Engineer: Our binder covers a mostly helical surface of a helix-turn-helix transcriptional regulator from Endozoicomonas atrinae, where charged and polar side chains sit alongside small hydrophobic ones.

The target sequence is MITVKGNKYELDCLQVTPRQAEFIILLAEGHSQRQIAAMNGVSYQAVTARLSVVKEKLQANNAVEIVAICFAEGWMRKIQEETHG

The starting binder, an 87-residue minibinder, is MSELDKEILEVLNKFRKKVLEKVKKGEVADDEEELIDYINVKSRKIVVKKFGKEALEKAKELLEEFNKELLEEAKEALKEYKEKKAQ

Modelled complex:
């Protein structure tokens, strides 16, 4: 199982690819799809296309519901500060 | 090949053309894992939408062969897109 980590959230790749998980994390961290496109050097249409695959896989109606489902299923969580233990 | 199989292939060939066109524009994926995921998800959805879930089960092998062939074509298109983007 691969877990993708962003700045604030991490997401277990149980039903999405690691690349899709990166986009979902950016949404959860408050970025618009236009910002995500710029950050990743891809077109806005490429971002919407990748999210459309995720919407189909999760049976989500929009990007907000994608993020909600990922939290509700326990796949996504806030990153915990690690200690030297 | 059954008449249903022929109808499914006709729809899938239209899908093939759209996928290849979109991949060349960078609208589908930027790696092979995403490409595989896109093809599998979207092709199954199209068959279910046009012909129903029972047809998908009957056409499982047909769809697997079609997707395998499309994936190879789409990989080439993706390589071309990435090369042009790097220029």

Analyst: All structures and outcomes here are computed predictions, with no experiment behind them.

Engineer: Binder loop residue Asp31 only grazes the target's Arg19. With D31N, would you predict a stronger or weaker binder?

Analyst: Neither; it is comparable to the start. Asn31 has no steady target contact, so the charge here seems to contribute little in this design. We keep Asp31.

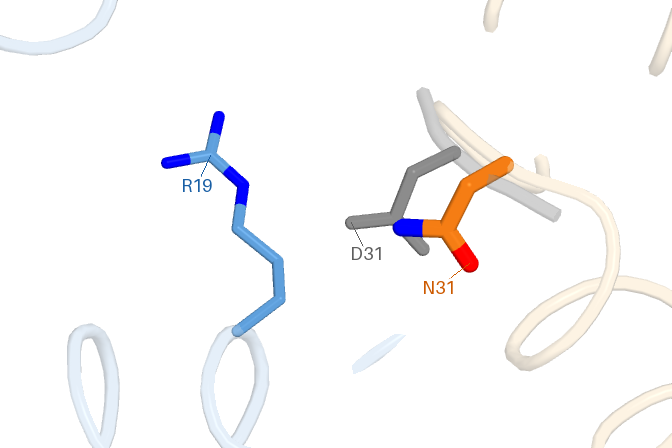
D31N near target Arg19, with the old side chain in gray, the new one in orange and target residues in blue. Each close-up shows one of several predicted models, with close polar atoms joined by dashes; only those that persist from model to model count as bonds in the text.

Engineer: Lys45, in the binder's second helix, packs against target Glu56 and forms a salt bridge with it. Say whether K45V raises predicted binding.

Analyst: It doesn't; it lowers it. Val45 still touches Glu56 but cannot pair with its charge, a plausible cost. Binder Asp30 also stops packing against target Arg50, and binder Lys85 loses its hydrogen bond to the backbone of target Gly41.

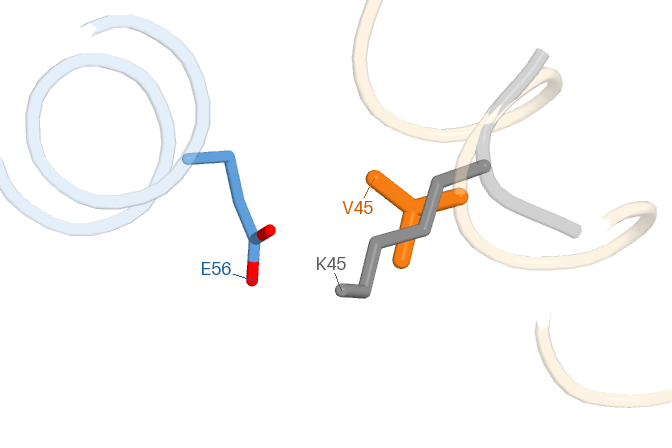
K45V beside target Glu56.

Engineer: How does K45I, replacing that same partner of Glu56, stack up against the start on predicted binding?

Analyst: Far behind it. The mutant has no reliable bound pose. A branched hydrocarbon is probably a poor neighbor for a carboxylate.

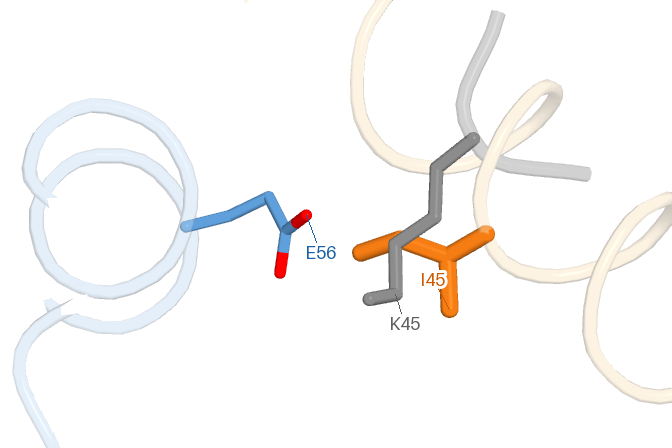
K45I beside target Glu56.

Engineer: Binder Asp37, in the second helix, packs against target Thr17 and Lys57, hydrogen-bonds to Gln20 and forms a salt bridge with Lys57. Say we engineer in D37W. Predicted gain, loss or no real change?

Analyst: A large loss, and the complex cannot be modelled with confidence. Tryptophan removes the negative charge and probably crowds this polar site.

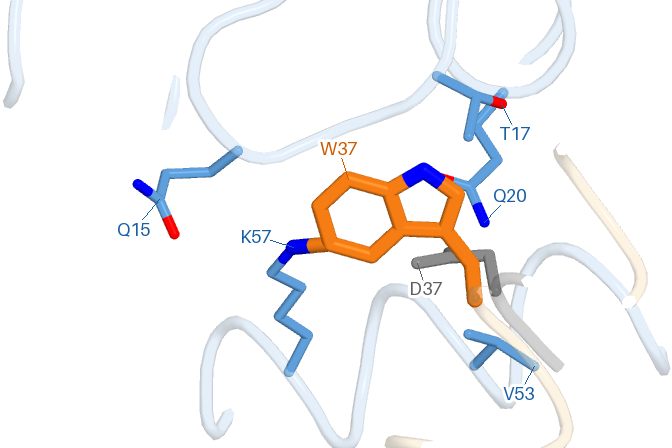
D37W among target Gln15, Thr17, Gln20, Val53 and Lys57.

Engineer: Does K45L, in place of the lysine paired with target Glu56, bring stronger predicted binding?

Analyst: No, it weakens sharply, with no trustworthy pose. Leucine suits helices better than valine or isoleucine, so the trouble likely goes beyond helix preference.

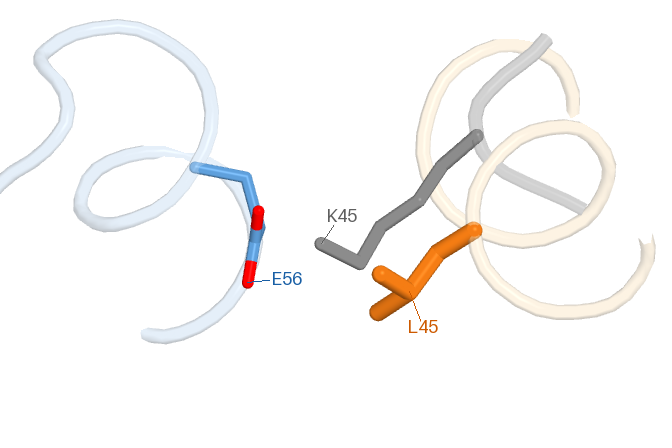
K45L beside target Glu56.

Engineer: Lys42, in the binder's second helix, hydrogen-bonds to target Ser52. Would you expect K42M to bind more strongly or more weakly?

Analyst: More strongly. Met42 gives up the hydrogen bond and packs against target Val53, where a flexible nonpolar chain probably fits better than a charged one. This becomes the best design so far.

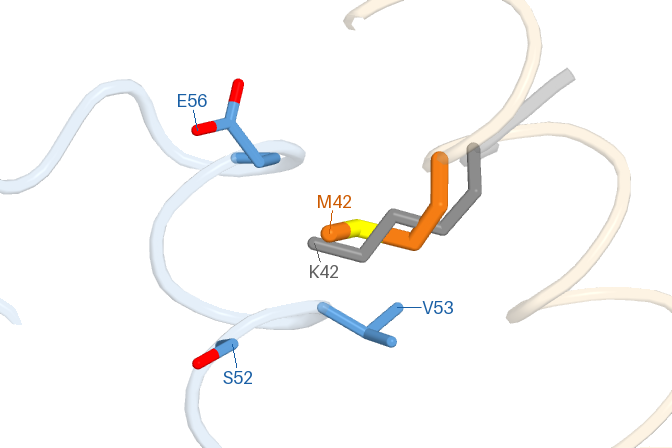
K42M near target Ser52, Val53 and Glu56.

Engineer: Binder Tyr38, a helical turn away, also packs against Val53. Does adding Y38R raise predicted binding?

Analyst: It lowers it greatly. Arg38 still touches Val53 and hydrogen-bonds to the backbone of target Ala49, but binder Glu27 loses its packing against target Gln45. The new bond apparently cannot replace the aromatic ring.

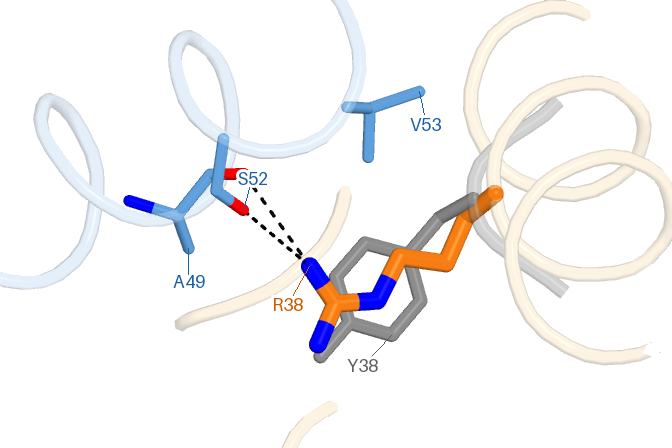
Y38R near target Ala49, Ser52 and Val53.

Engineer: Binder loop residue Ala29 now just brushes target Arg50, while Tyr38 rests on Val53. How does A29D with Y38R compare with the best design so far?

Analyst: Far behind in the predictions, and no dependable pose emerges. Y38R is already costly alone, and A29D does not rescue it.

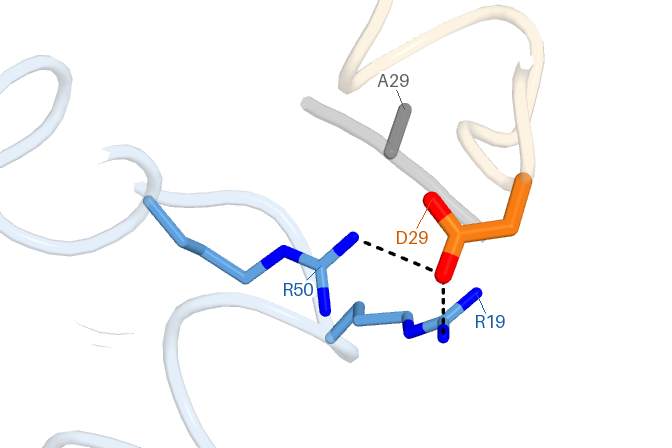
A29D near target Arg19 and Arg50.

Engineer: Say we put Y38I in place of that ring against Val53. Predicted gain, loss or no real change?

Analyst: A large loss. Ile38 still packs against Val53, yet binder Glu27 again leaves target Gln45. Being hydrophobic seems insufficient; the ring's size and shape may help seat the binder.

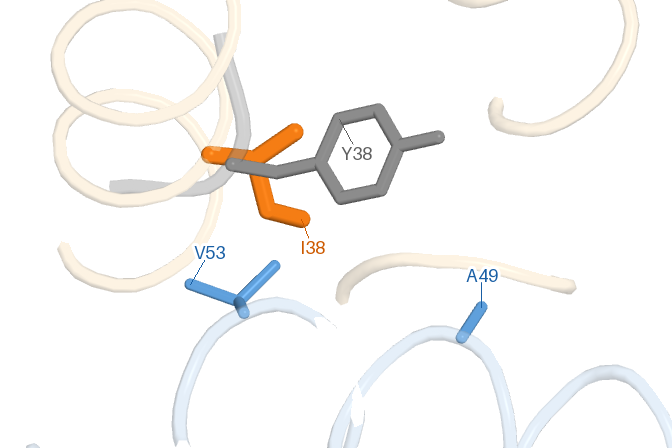
Y38I near target Ala49 and Val53.

Engineer: Does A29E alone, at the alanine that brushes target Arg50, strengthen predicted binding?

Analyst: No; it roughly matches the best design so far. Glu29 packs against Arg50 and forms a salt bridge with it. Binder Asp31 gains packing and a salt bridge with target Arg19, and binder Glu34 a hydrogen bond to target Thr17. However, binder Glu33 leaves Thr17, and Lys45 loses its salt bridge to Glu56. These changes may cancel, and Ala29 stays.

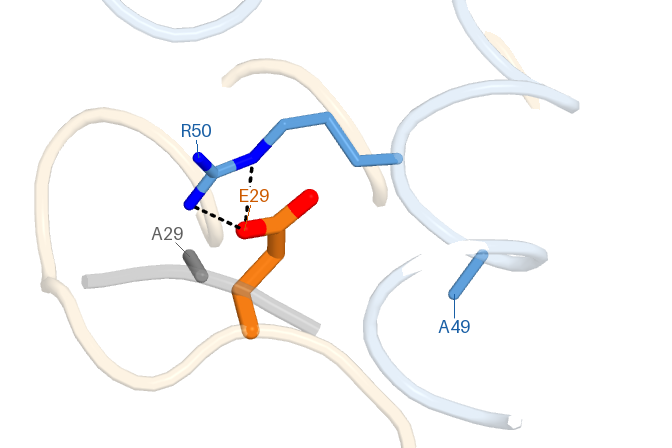
A29E near target Ala49 and Arg50.

Engineer: Binder Glu27, in the loop, packs against target Gln45, and Glu34, in the second helix, against target Arg19. With E27D and E34D together, is the predicted binder stronger or weaker?

Analyst: Stronger. Asp27 keeps Gln45 and adds a hydrogen bond to target Ser43, while Asp34 forms salt bridges with Arg19 and Arg50. Binder Asp31 also pairs with Arg19, and Met42 gains packing against target Ser52. Shorter side chains may position the same charges better, though neither substitution can be credited alone. Both join K42M in the best design so far.

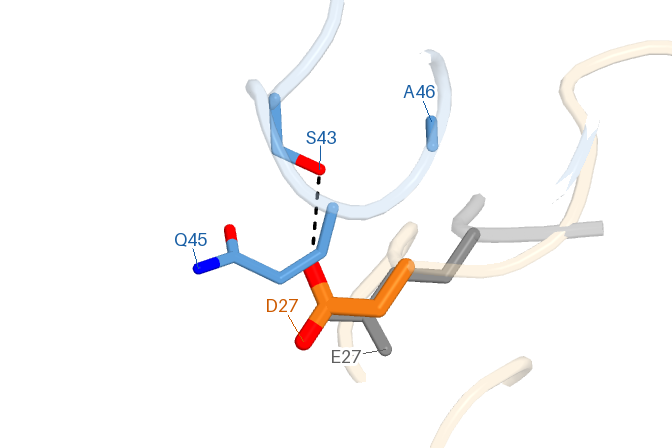
E27D near target Ser43, Gln45 and Ala46.

Engineer: In that design, binder Ala29 has no steady contact, and Tyr38 packs against target Ala49 and Val53. Does A29D with Y38R raise predicted binding here?

Analyst: It lowers it greatly, leaving no credible pose. Losing the tyrosine is again the likely cause.

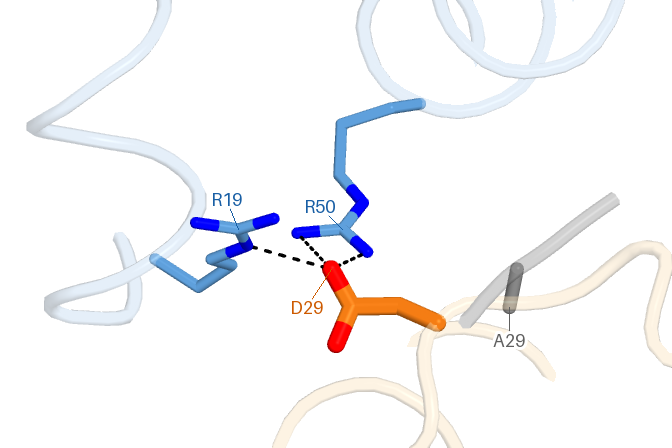
A29D near target Arg19 and Arg50.

Engineer: Binder Asp37 hydrogen-bonds to target Gln20 and forms a salt bridge with Lys57. How does D37E stack up against the best design so far?

Analyst: Far ahead in predicted binding. Glu37 keeps both interactions and also packs against target Thr17. Its extra methylene probably lets the carboxylate reach its partners more comfortably, and glutamate suits helices better too. We carry it forward.

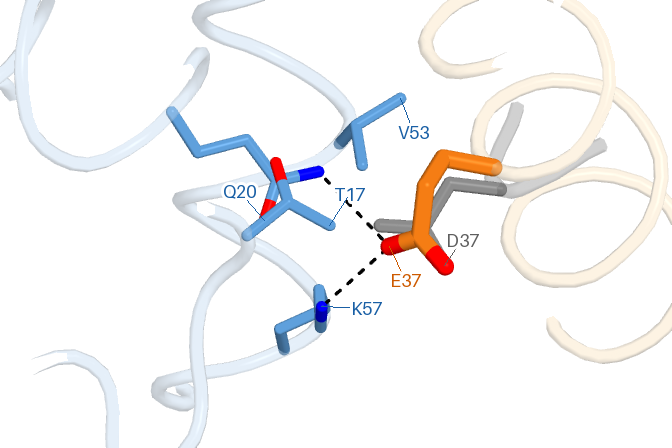
D37E among target Thr17, Gln20, Val53 and Lys57.

Engineer: Binder Lys45 now packs against target Glu56 without a salt bridge. Say we engineer in K45Y. Predicted gain, loss or no real change?

Analyst: A large loss, with no convincing pose. The salt bridge therefore cannot be the whole explanation at this position. Lysine's flexibility and its positive charge near Glu56 may both matter.

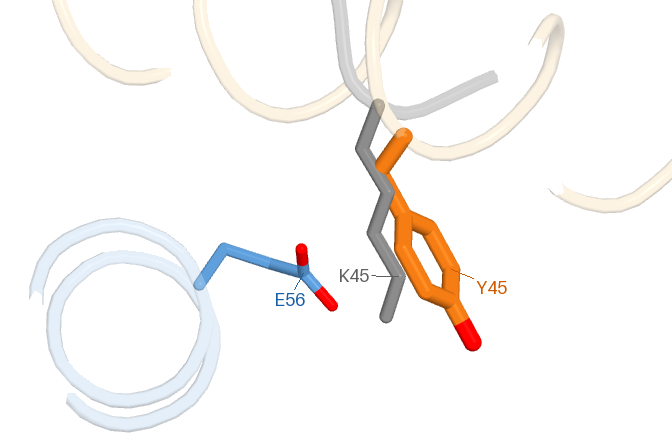
K45Y beside target Glu56.

Engineer: Binder Tyr38 lies against target Ala49 and Val53, and Lys45 against Glu56. Does Y38E with K45Y bring stronger predicted binding?

Analyst: No, it weakens sharply, and the binder's placement is uncertain. K45Y does that alone, so we cannot isolate Y38E, although a carboxylate seems ill suited to a nonpolar patch.

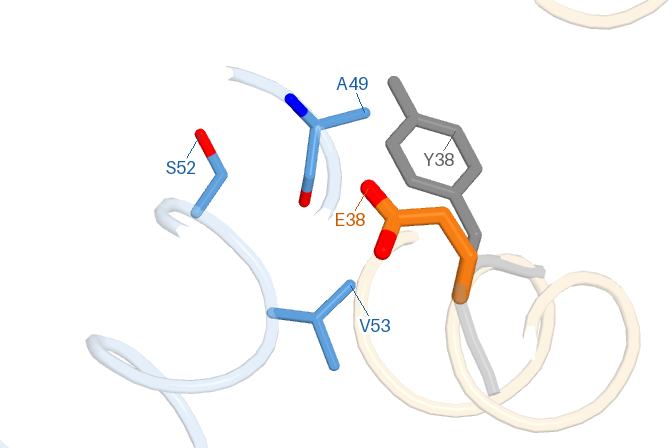
Y38E near target Ala49, Ser52 and Val53, with the mutant laid onto the earlier design's pose.

Engineer: In the binder's loop, Asp27 hydrogen-bonds to target Ser43 and packs against Gln45, while Val28 skims Ala46 and Ala49. Would you predict D27Q with V28H to be stronger or weaker?

Analyst: Much weaker. Gln27 only grazes Gln45, Ala46 and Ala49, and His28 hardly reaches Ala49. Ser43 loses its hydrogen bonds to both residue 27 and the backbone of binder Gly26. Binder Asp31 and Asp34 stop packing against Arg19, although Asp34 gains packing against Arg50. The larger side chains may displace the loop, but their effects cannot be separated.

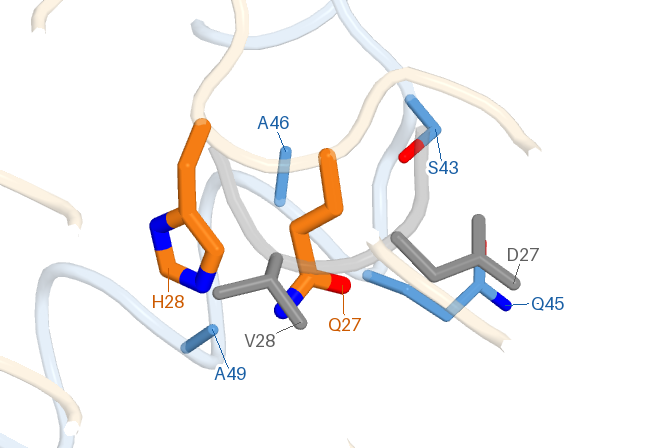
D27Q and V28H near target Ser43, Gln45, Ala46 and Ala49.

Engineer: Which design comes out best overall?

Analyst: The one carrying E27D, E34D, D37E and K42M. It has a confidently modelled interface and is predicted to bind far better than the start.

Its sequence is MSELDKEILEVLNKFRKKVLEKVKKGDVADDEEDLIEYINVMSRKIVVKKFGKEALEKAKELLEEFNKELLEEAKEALKEYKEKKAQ

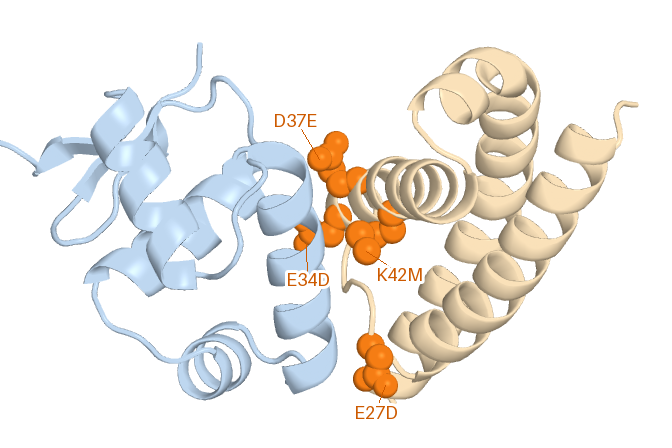
The final complex, with the target in pale blue, the binder in pale orange and side chains that differ from the start as orange spheres.

Engineer: What does this target want from a binder?

Analyst: The predictions favor acidic side chains facing its basic residues: glutamate at binder position 37 for target Lys57 and Gln20, and aspartates at 30, 31 and 34 around target Arg19, with Asp34 also reaching Arg50. Binder Gly26 and Asp27 hold the loop against target Ser43, though the aspartates at 27 and 34 are supported only as a pair.

Around target Val53, the predictions favor nonpolar packing from binder Tyr38, Val41 and Met42, with Lys45 beside target Glu56. They argue against hydrophobic or aromatic replacements at 45, tryptophan at 37, giving up the ring at 38, and enlarging 27 and 28 together. An extra salt bridge from position 29 brings no clear predicted benefit.